Engineer: The target is phage tail assembly protein, from Nitrosomonadales: MAFKLAVSETYPHAVIVQLPGEKTPRKLELDFYRLSQAQLTDLSARSRAGEIDDKQFGREVVAGWSGKAVTDEAGDAIEFSASALEQLLEVYPVPASIVTAFYESIGGAKQKN
The starting binder is an antibody Fv, heavy chain then light chain: VH: EVQLVESGGGLVQPGGSLRLSCAASGLTLSKNSMRWVRQAPGKGLEWVSLISKDGNTSYADSVKGRFIISRHNSKNILYLQMNSLRAEDTAVYFCARLPINPLKTVWGQGTAVTVSA VL: DIQLTQSPSFLSASVGDRVTITCRASQGILKYLAWYQQKPGRAPKLLIYAADRLQSGVPSRFSGSGSGTVFTLTISSLQPEDFATYYCQQTYDDPLTFGQGTKLEIK

Computed backbone of the complex, before any changes:
Amino acid sequence: MAFKLAVSETYPHAVIVQLPGEKTPRKLELDFYRLSQAQLTDLSARSRAGEIDDKQFGREVVAGWSGKAVTDEAGDAIEFSASALEQLLEVYPVPASIVTAFYESIGGAKQKN
Amino acid sequence: EVQLVESGGGLVQPGGSLRLSCAASGLTLSKNSMRWVRQAPGKGLEWVSLISKDGNTSYADSVKGRFIISRHNSKNILYLQMNSLRAEDTAVYFCARLPINPLKTVWGQGTAVTVSA
Amino acid sequence: DIQLTQSPSFLSASVGDRVTITCRASQGILKYLAWYQQKPGRAPKLLIYAADRLQSGVPSRFSGSGSGTVFTLTISSLQPEDFATYYCQQTYDDPLTFGQGTKLEIK
């Protein structure tokens, strides 16, 4: 079977968020951008250099969400937008959870050592 | 190699109707929020309509009640049904994907609509 | 809706000049601001995203700055191909609105 070079631009991934004071981790179903090798290298370099924090990392990798992945207090879906993403990124520890989940989603694409 | 190609523009009289099409390749419309943006001759860019990936729609006040955005997921075609056309609807209409990460921004070439008696 | 106001609306300049275009937002939008170049009969072309990030393939004479409500696009040394209309666009909240445009003409 041939490898099809055309791949999806985004992919869904669950982000596990352990909120302080809660027993059960919450699942946050996000869509991530499928970054190219060059984009991954650049993102990782800036992150390791401290040029971007976890919130900025989230801004760069999150493509969206669908359905009721994010809801308001009444349980109504919040549609994806930059302003909605900013509200989500203000919830501790969502940004760090996104960073962890993103690296898990790419499977540690390069072996080290 | 994401591409958006608009068609269906033309000359139409006031009060008439026209349906614009936007054929997408290299992206899946049902997984993206898609927009129509127009530009009247010699004027700036004006947002017209949105269909979210969940199917929720919204419209500029100037077209609300007259225009209907929709898509056909299996054909991967975005539509704009324009009814009760007015002279001020004369513009080039672009379909676009305008995500918050603009690296993924895609514009079509535009299709011209002229509304005149 | 978030309103964007560009200044100036018209700019006349010579090849080699440094030009600056300003975009003001009606509310804070962090760095969710893009700049486009558009030539007649063409779709807008992305130049700058996230207020200050240069799009791939765009000459380095283009730069952006700003955060919150005030943003600038700068062309450090104007070239003949830079005569166009420039638009800012906010990507913070729907509807994704545009500035009214700045037409840059050769002097």
All structures here are modelled, and each binding change is a structure prediction model's judgement of the interface, not a measurement.

Engineer: The first candidate carries heavy K104->Y and T105->N in CDR-H3, plus light Y92->F in CDR-L3. K104 only comes near target E9, and T105 has no steady contact. Y92 holds target A82 and S83 through backbone H-bonds and side-chain packing. Do these substitutions raise predicted binding?

Analyst: They do; the model ranks the candidate better, and all three become part of the current lead. Heavy Y104 now packs on target Y33, while light F92 keeps every contact Y92 had. Heavy S52 loses its H-bond to target E79. Ring against ring at Y33 is a plausible gain, but the three changes can't be separated.

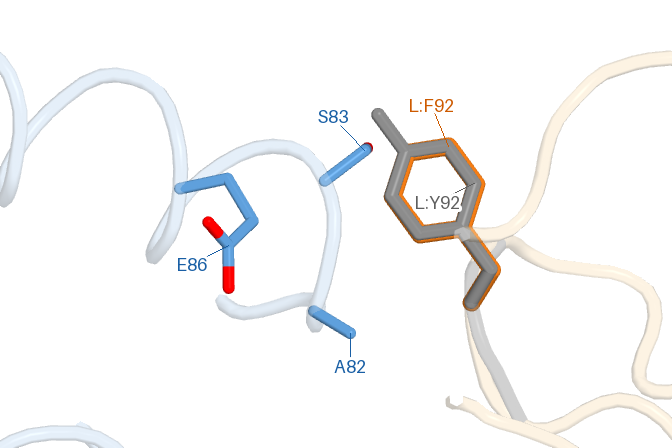
Light Y92->F beside target A82, S83 and E86, with the old side chain gray, the new one orange and the target blue. The close-ups each come from a single predicted structure, whose polar contacts are dashed; the text follows the consensus of the predictions, so the two can differ.

Engineer: Next, heavy L27->Y in CDR-H1, heavy D54->H in CDR-H2 and light F92->L. L27 sits near target E9. D54 packs on target S66 and H-bonds to the backbone of G67, with its negative charge close to E79. F92 covers A82 and S83. Is this set likely to harm binding?

Analyst: Yes, likely harmful: predicted binding is worse, so the lead stands. Heavy H54 keeps its contacts and adds packing and an H-bond to target E79, and S52 regains its own H-bond there. Light L92 still covers A82 and S83, but neighboring D93 loses its H-bond to S83. That loss may outweigh the gains, though no single change can be blamed.

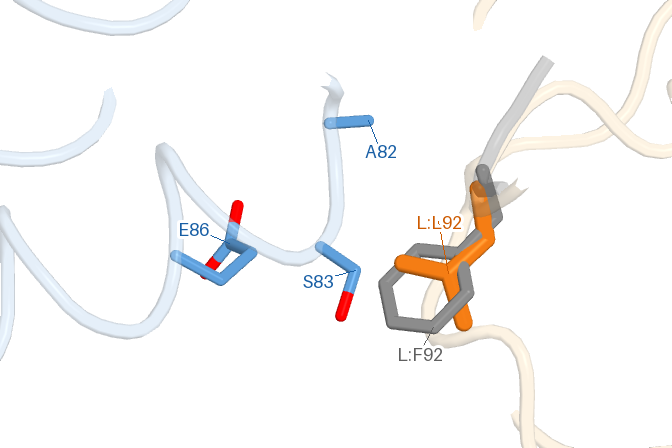
Light F92->L beside target A82, S83 and E86.

Engineer: Rate heavy D54->S, heavy Y104->K and light L30->Y in CDR-L1: helps, hurts, or neutral? D54 touches S66 and G67 as before, Y104 packs on target Y33, and L30 packs on target E86.

Analyst: Hurts, with a large predicted drop. Heavy S54 H-bonds to target E79 but gives up S66 and G67, and heavy K53 next to it stops packing on S66. Heavy K104 and light Y30 keep their neighbors. The weakened grip on the S66-G67 loop probably contributes. The lead is unchanged.

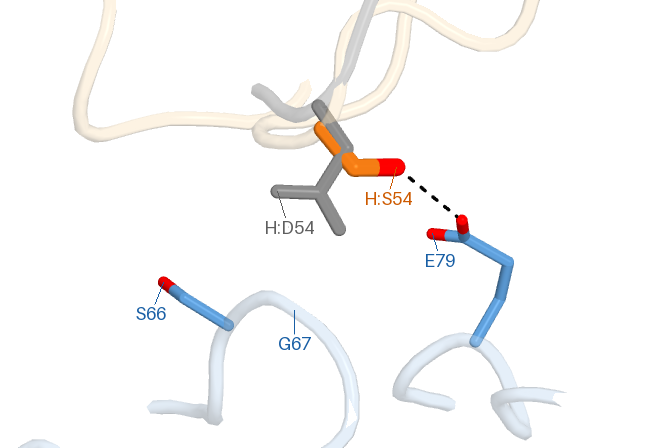
Heavy D54->S beside target S66, G67 and E79.

Engineer: If we introduce light Y32->I, R53->D and D93->E, should we expect the binder to improve? Y32, in CDR-L1, packs on target A82 and E86 and H-bonds to E86. R53, in CDR-L2, forms a salt bridge with target E60 but lies near the like charge of R46. D93, in CDR-L3, H-bonds to S83.

Analyst: No, expect a steep decline. The model can't place this complex confidently, so there are no new contacts to read. One likely problem is charge: light D53 would set a negative group toward negative E60. The lead stays.

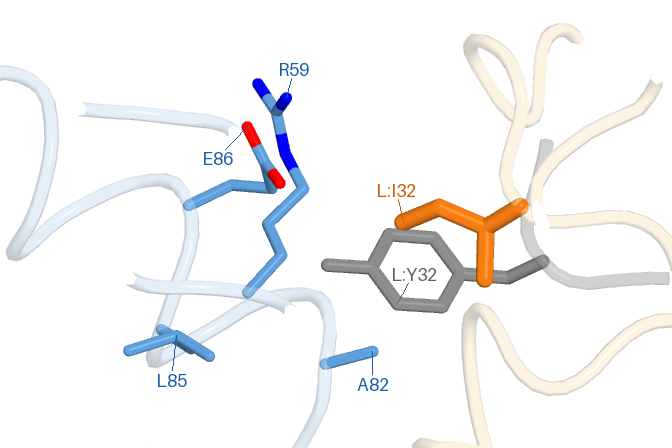
Light Y32->I beside target R59, A82, L85 and E86.

Engineer: Give me a call on light Y32->Q, T91->N and D93->S: keep, cut, or indifferent? Y32 and D93 have the contacts just described, and T91 lies near target A82 without a firm hold.

Analyst: Cut; predicted binding is far worse. Again the modelled placement is too uncertain to interpret contact by contact. Light Q32 is polar but has no aromatic ring to lay on A82 and E86, which may be part of the cost. The lead holds.

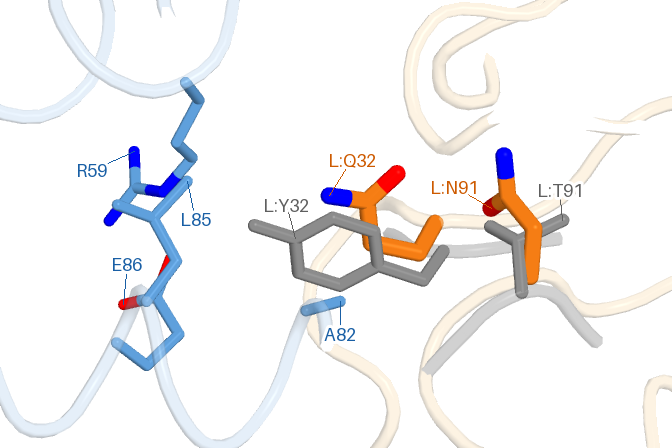
Light Y32->Q and T91->N beside target R59, A82, L85 and E86.

Engineer: Were the binder to carry light T91->D alone, how would it fare against the target relative to the current lead?

Analyst: Likely worse, and here the substitution stands by itself. Light D91 is still only near A82, but F92 loses its backbone H-bond with A82, and heavy I100 stops packing on target S81. A negative charge beside nonpolar A82 is a poor match, which could explain the predicted loss. T91 remains.

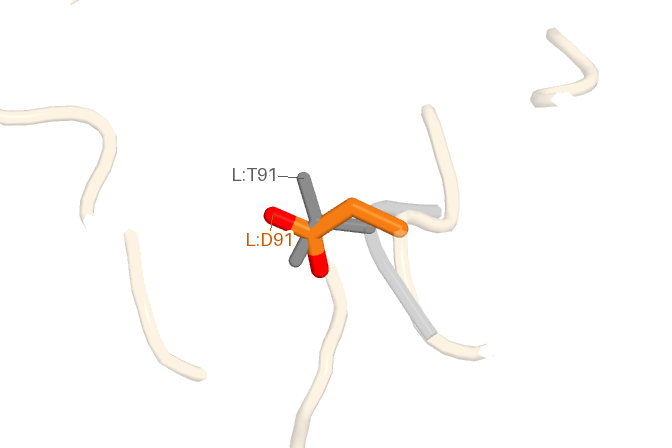
Light T91->D, with no target residue close enough to be drawn.

Engineer: Does combining heavy I100->F, heavy Y104->L and light D93->Q raise predicted binding? I100, in CDR-H3, packs on target F80, S81 and A82; Y104 packs on Y33; D93 H-bonds to S83.

Analyst: It doesn't; it lowers it. Heavy F100 keeps F80 and A82 but not S81. Heavy L104 packs on E9 and Y33, L103 joins it on Y33, and S52 H-bonds to E79. Light Q93 only sits near S83, its H-bond gone. That missing bond is a reasonable suspect, since the heavy chain mostly gains contacts. The lead is kept.

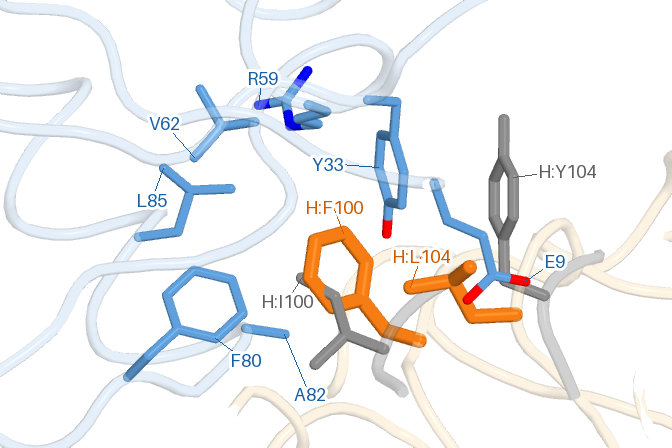
Heavy I100->F and Y104->L beside target E9, Y33, R59, V62, F80, A82 and L85.

Engineer: Is light F92->L, now on its own, likely to be harmful? F92 still packs on A82 and S83 and makes backbone H-bonds with both.

Analyst: Yes, likely harmful; the predicted result is worse. Light L92 preserves all those contacts, and heavy S52 gains an H-bond to E79. But light D93 loses its H-bond to S83, and heavy I100 loses S81. With nothing else changed, the model appears to favor an aromatic side chain at 92 over an aliphatic one. F92 stays.

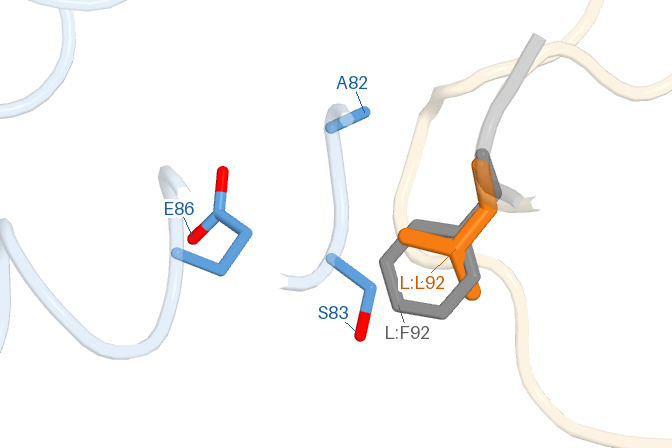
Light F92->L beside target A82, S83 and E86.

Engineer: Rate heavy N56->K with light Y32->F and R53->K: helps, hurts, or neutral? N56, in CDR-H2, H-bonds to and packs on target E79. Y32 has its packing and H-bond at E86, and R53 its salt bridge with E60.

Analyst: Hurts, and by a wide margin in the prediction. Heavy K56 trades its H-bond for a salt bridge with E79. Light F32 still packs on A82 and E86 but can't H-bond to E86, and light K53 finds no steady partner. Losing the tyrosine's hydroxyl is a likely factor, though not an isolated one. None of the three is adopted.

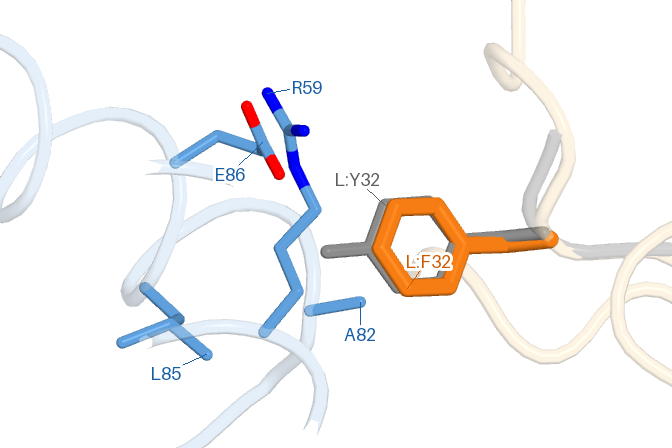
Light Y32->F beside target R59, A82, L85 and E86.

Engineer: Should we expect improvement from heavy N56->S, heavy Y104->H and light Y32->H? The old residues hold E79, Y33, and A82 with E86, respectively.

Analyst: No, expect a severe decline. Heavy S56 has no steady contact, while heavy H104 still packs on Y33 and light H32 retains both packing and H-bond. Light D93 gains an H-bond to S81. However, heavy K53 and D54 come off S66, and D54 loses G67. The damage seems to center on CDR-H2, where the shorter S56 may reach too little. The lead stands.

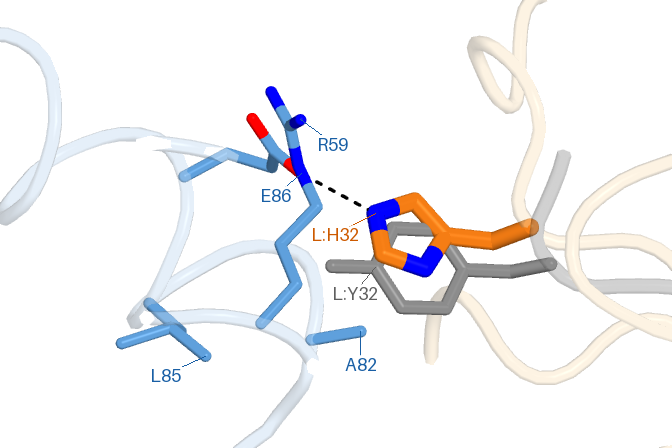
Light Y32->H beside target R59, A82, L85 and E86.

Engineer: Give me a call on heavy P99->T alone: keep, cut, or indifferent? P99 is in CDR-H3, near target Y33 but without a firm contact.

Analyst: Keep; predicted binding improves, and T99 joins the lead. Its contacts look the same as before, so they don't explain the gain.

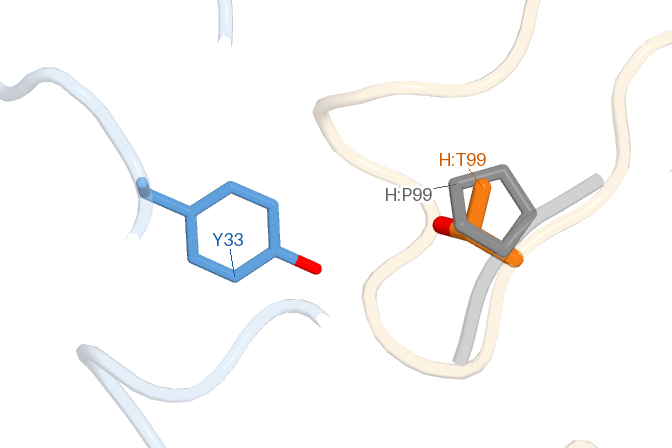
Heavy P99->T beside target Y33.

Engineer: How would the binder fare against the current lead with heavy I100->M, light L30->G and light Y32->V? I100 packs on F80, S81 and A82, L30 on E86, and Y32 on A82 and E86 with its H-bond.

Analyst: Likely far worse. The model gives no trustworthy placement, so the new contacts are unknown. Light G30 and V32 together remove much of the side-chain surface facing E86, a plausible cause. The lead is unchanged.

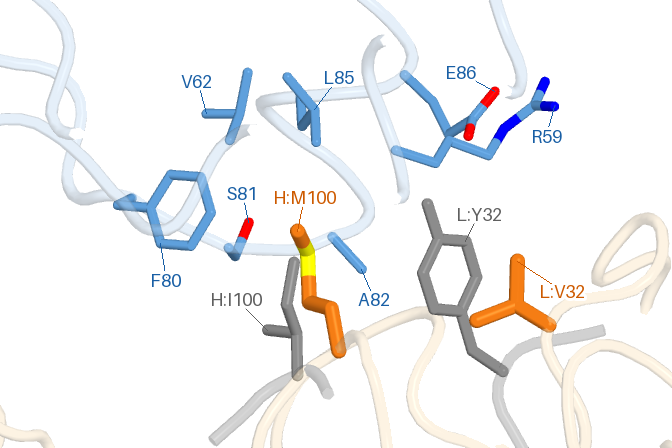
Heavy I100->M and light Y32->V beside target R59, V62, F80, S81, A82, L85 and E86.

Engineer: Do heavy S52->V, light F92->Y and light D93->I raise predicted binding? S52, in CDR-H2, lies near E79; F92 and D93 hold their usual places at A82 and S83.

Analyst: They don't; they lower it. Heavy V52 packs on E79, light Y92 matches F92's contacts, and light R53 picks up a salt bridge with target D42. Against that, heavy K53 and D54 leave S66, D54 loses G67, and light I93 is merely near S83. Nonpolar isoleucine can't replace aspartate's H-bond, which probably matters. The lead stays.

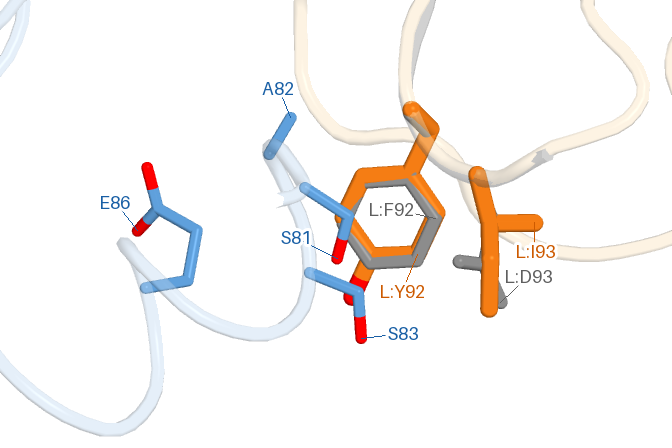
Light F92->Y and D93->I beside target S81, A82, S83 and E86.

Engineer: Is heavy I100->F with light R53->K and D94->N likely to be harmful? I100 packs on F80, S81 and A82. R53 bridges to E60 near like-charged R46. D94, in CDR-L3, sits close to F80.

Analyst: No, likely beneficial: predicted binding improves, and all three enter the lead. Heavy F100 covers the same three residues, light K53 keeps the salt bridge without the close approach to R46, and N94 stays near F80. Light D93 now H-bonds to S81 and packs on S83. Easing the charge clash at R46 may help, but the gain belongs to the set.

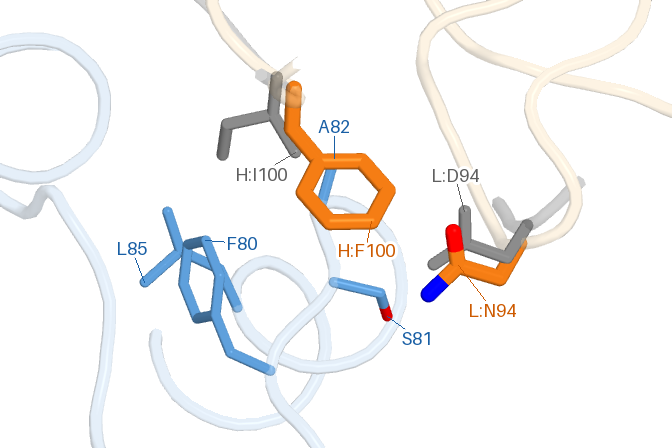
Heavy I100->F and light D94->N beside target F80, S81, A82 and L85.

Engineer: Rate heavy F100->I, heavy Y104->R and light T91->N: helps, hurts, or neutral? F100 packs on F80, S81 and A82, Y104 on Y33, and T91 is near A82.

Analyst: Hurts; the model ranks it worse. All three new residues keep the old neighbors, but light D93 loses its H-bond to S81. Giving up two aromatic rings in CDR-H3 may also cost something. The lead is retained.

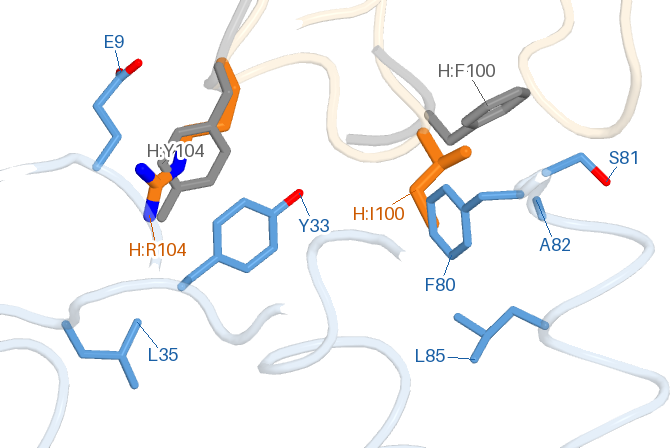
Heavy F100->I and Y104->R beside target E9, Y33, L35, F80, S81, A82 and L85.

Engineer: Which design finishes as the best?

Analyst: The lead with heavy T99, F100, Y104 and N105, and light K53, F92 and N94. It is predicted to bind far better than the start: VH: EVQLVESGGGLVQPGGSLRLSCAASGLTLSKNSMRWVRQAPGKGLEWVSLISKDGNTSYADSVKGRFIISRHNSKNILYLQMNSLRAEDTAVYFCARLTFNPLYNVWGQGTAVTVSA VL: DIQLTQSPSFLSASVGDRVTITCRASQGILKYLAWYQQKPGRAPKLLIYAADKLQSGVPSRFSGSGSGTVFTLTISSLQPEDFATYYCQQTFDNPLTFGQGTKLEIK

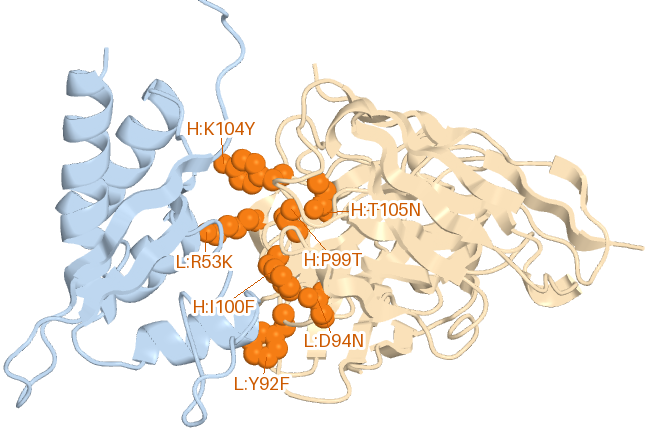
The whole final complex, with the target pale blue, the binder pale orange, and side chains that differ from the start as orange spheres.

Engineer: So what does this target want from a binder?

Analyst: The predictions favor three anchored regions. In CDR-H2, K53 supplies positive charge for target D31, D54 holds S66 and the G67 backbone, and N56 offers a polar side chain to E79. Replacements at 54 and 56 appear only in losing mixtures, so their separate costs are uncertain.

In CDR-H3, R97 pairs with E9 and was never varied. Position 100 wants a nonpolar side chain for F80, S81 and A82, with phenylalanine in the best design. Position 104 seems to suit tyrosine against Y33. T99 helps by itself, for reasons the contacts don't show.

On the light chain, keep Y32: it combines a ring with an H-bond to E86, and all five replacements sit in candidates predicted far worse, though always with other changes. Keep an aromatic at 92, since leucine alone loses. Keep D93 for H-bonding to S83 or S81; its replacements lose too, but never in isolation. L30 adds packing on E86. Position 53 wants positive charge for E60, and lysine is the version in the best design. Avoid negative charge at light 91, which loses alone, and be wary of it at light 53, facing E60.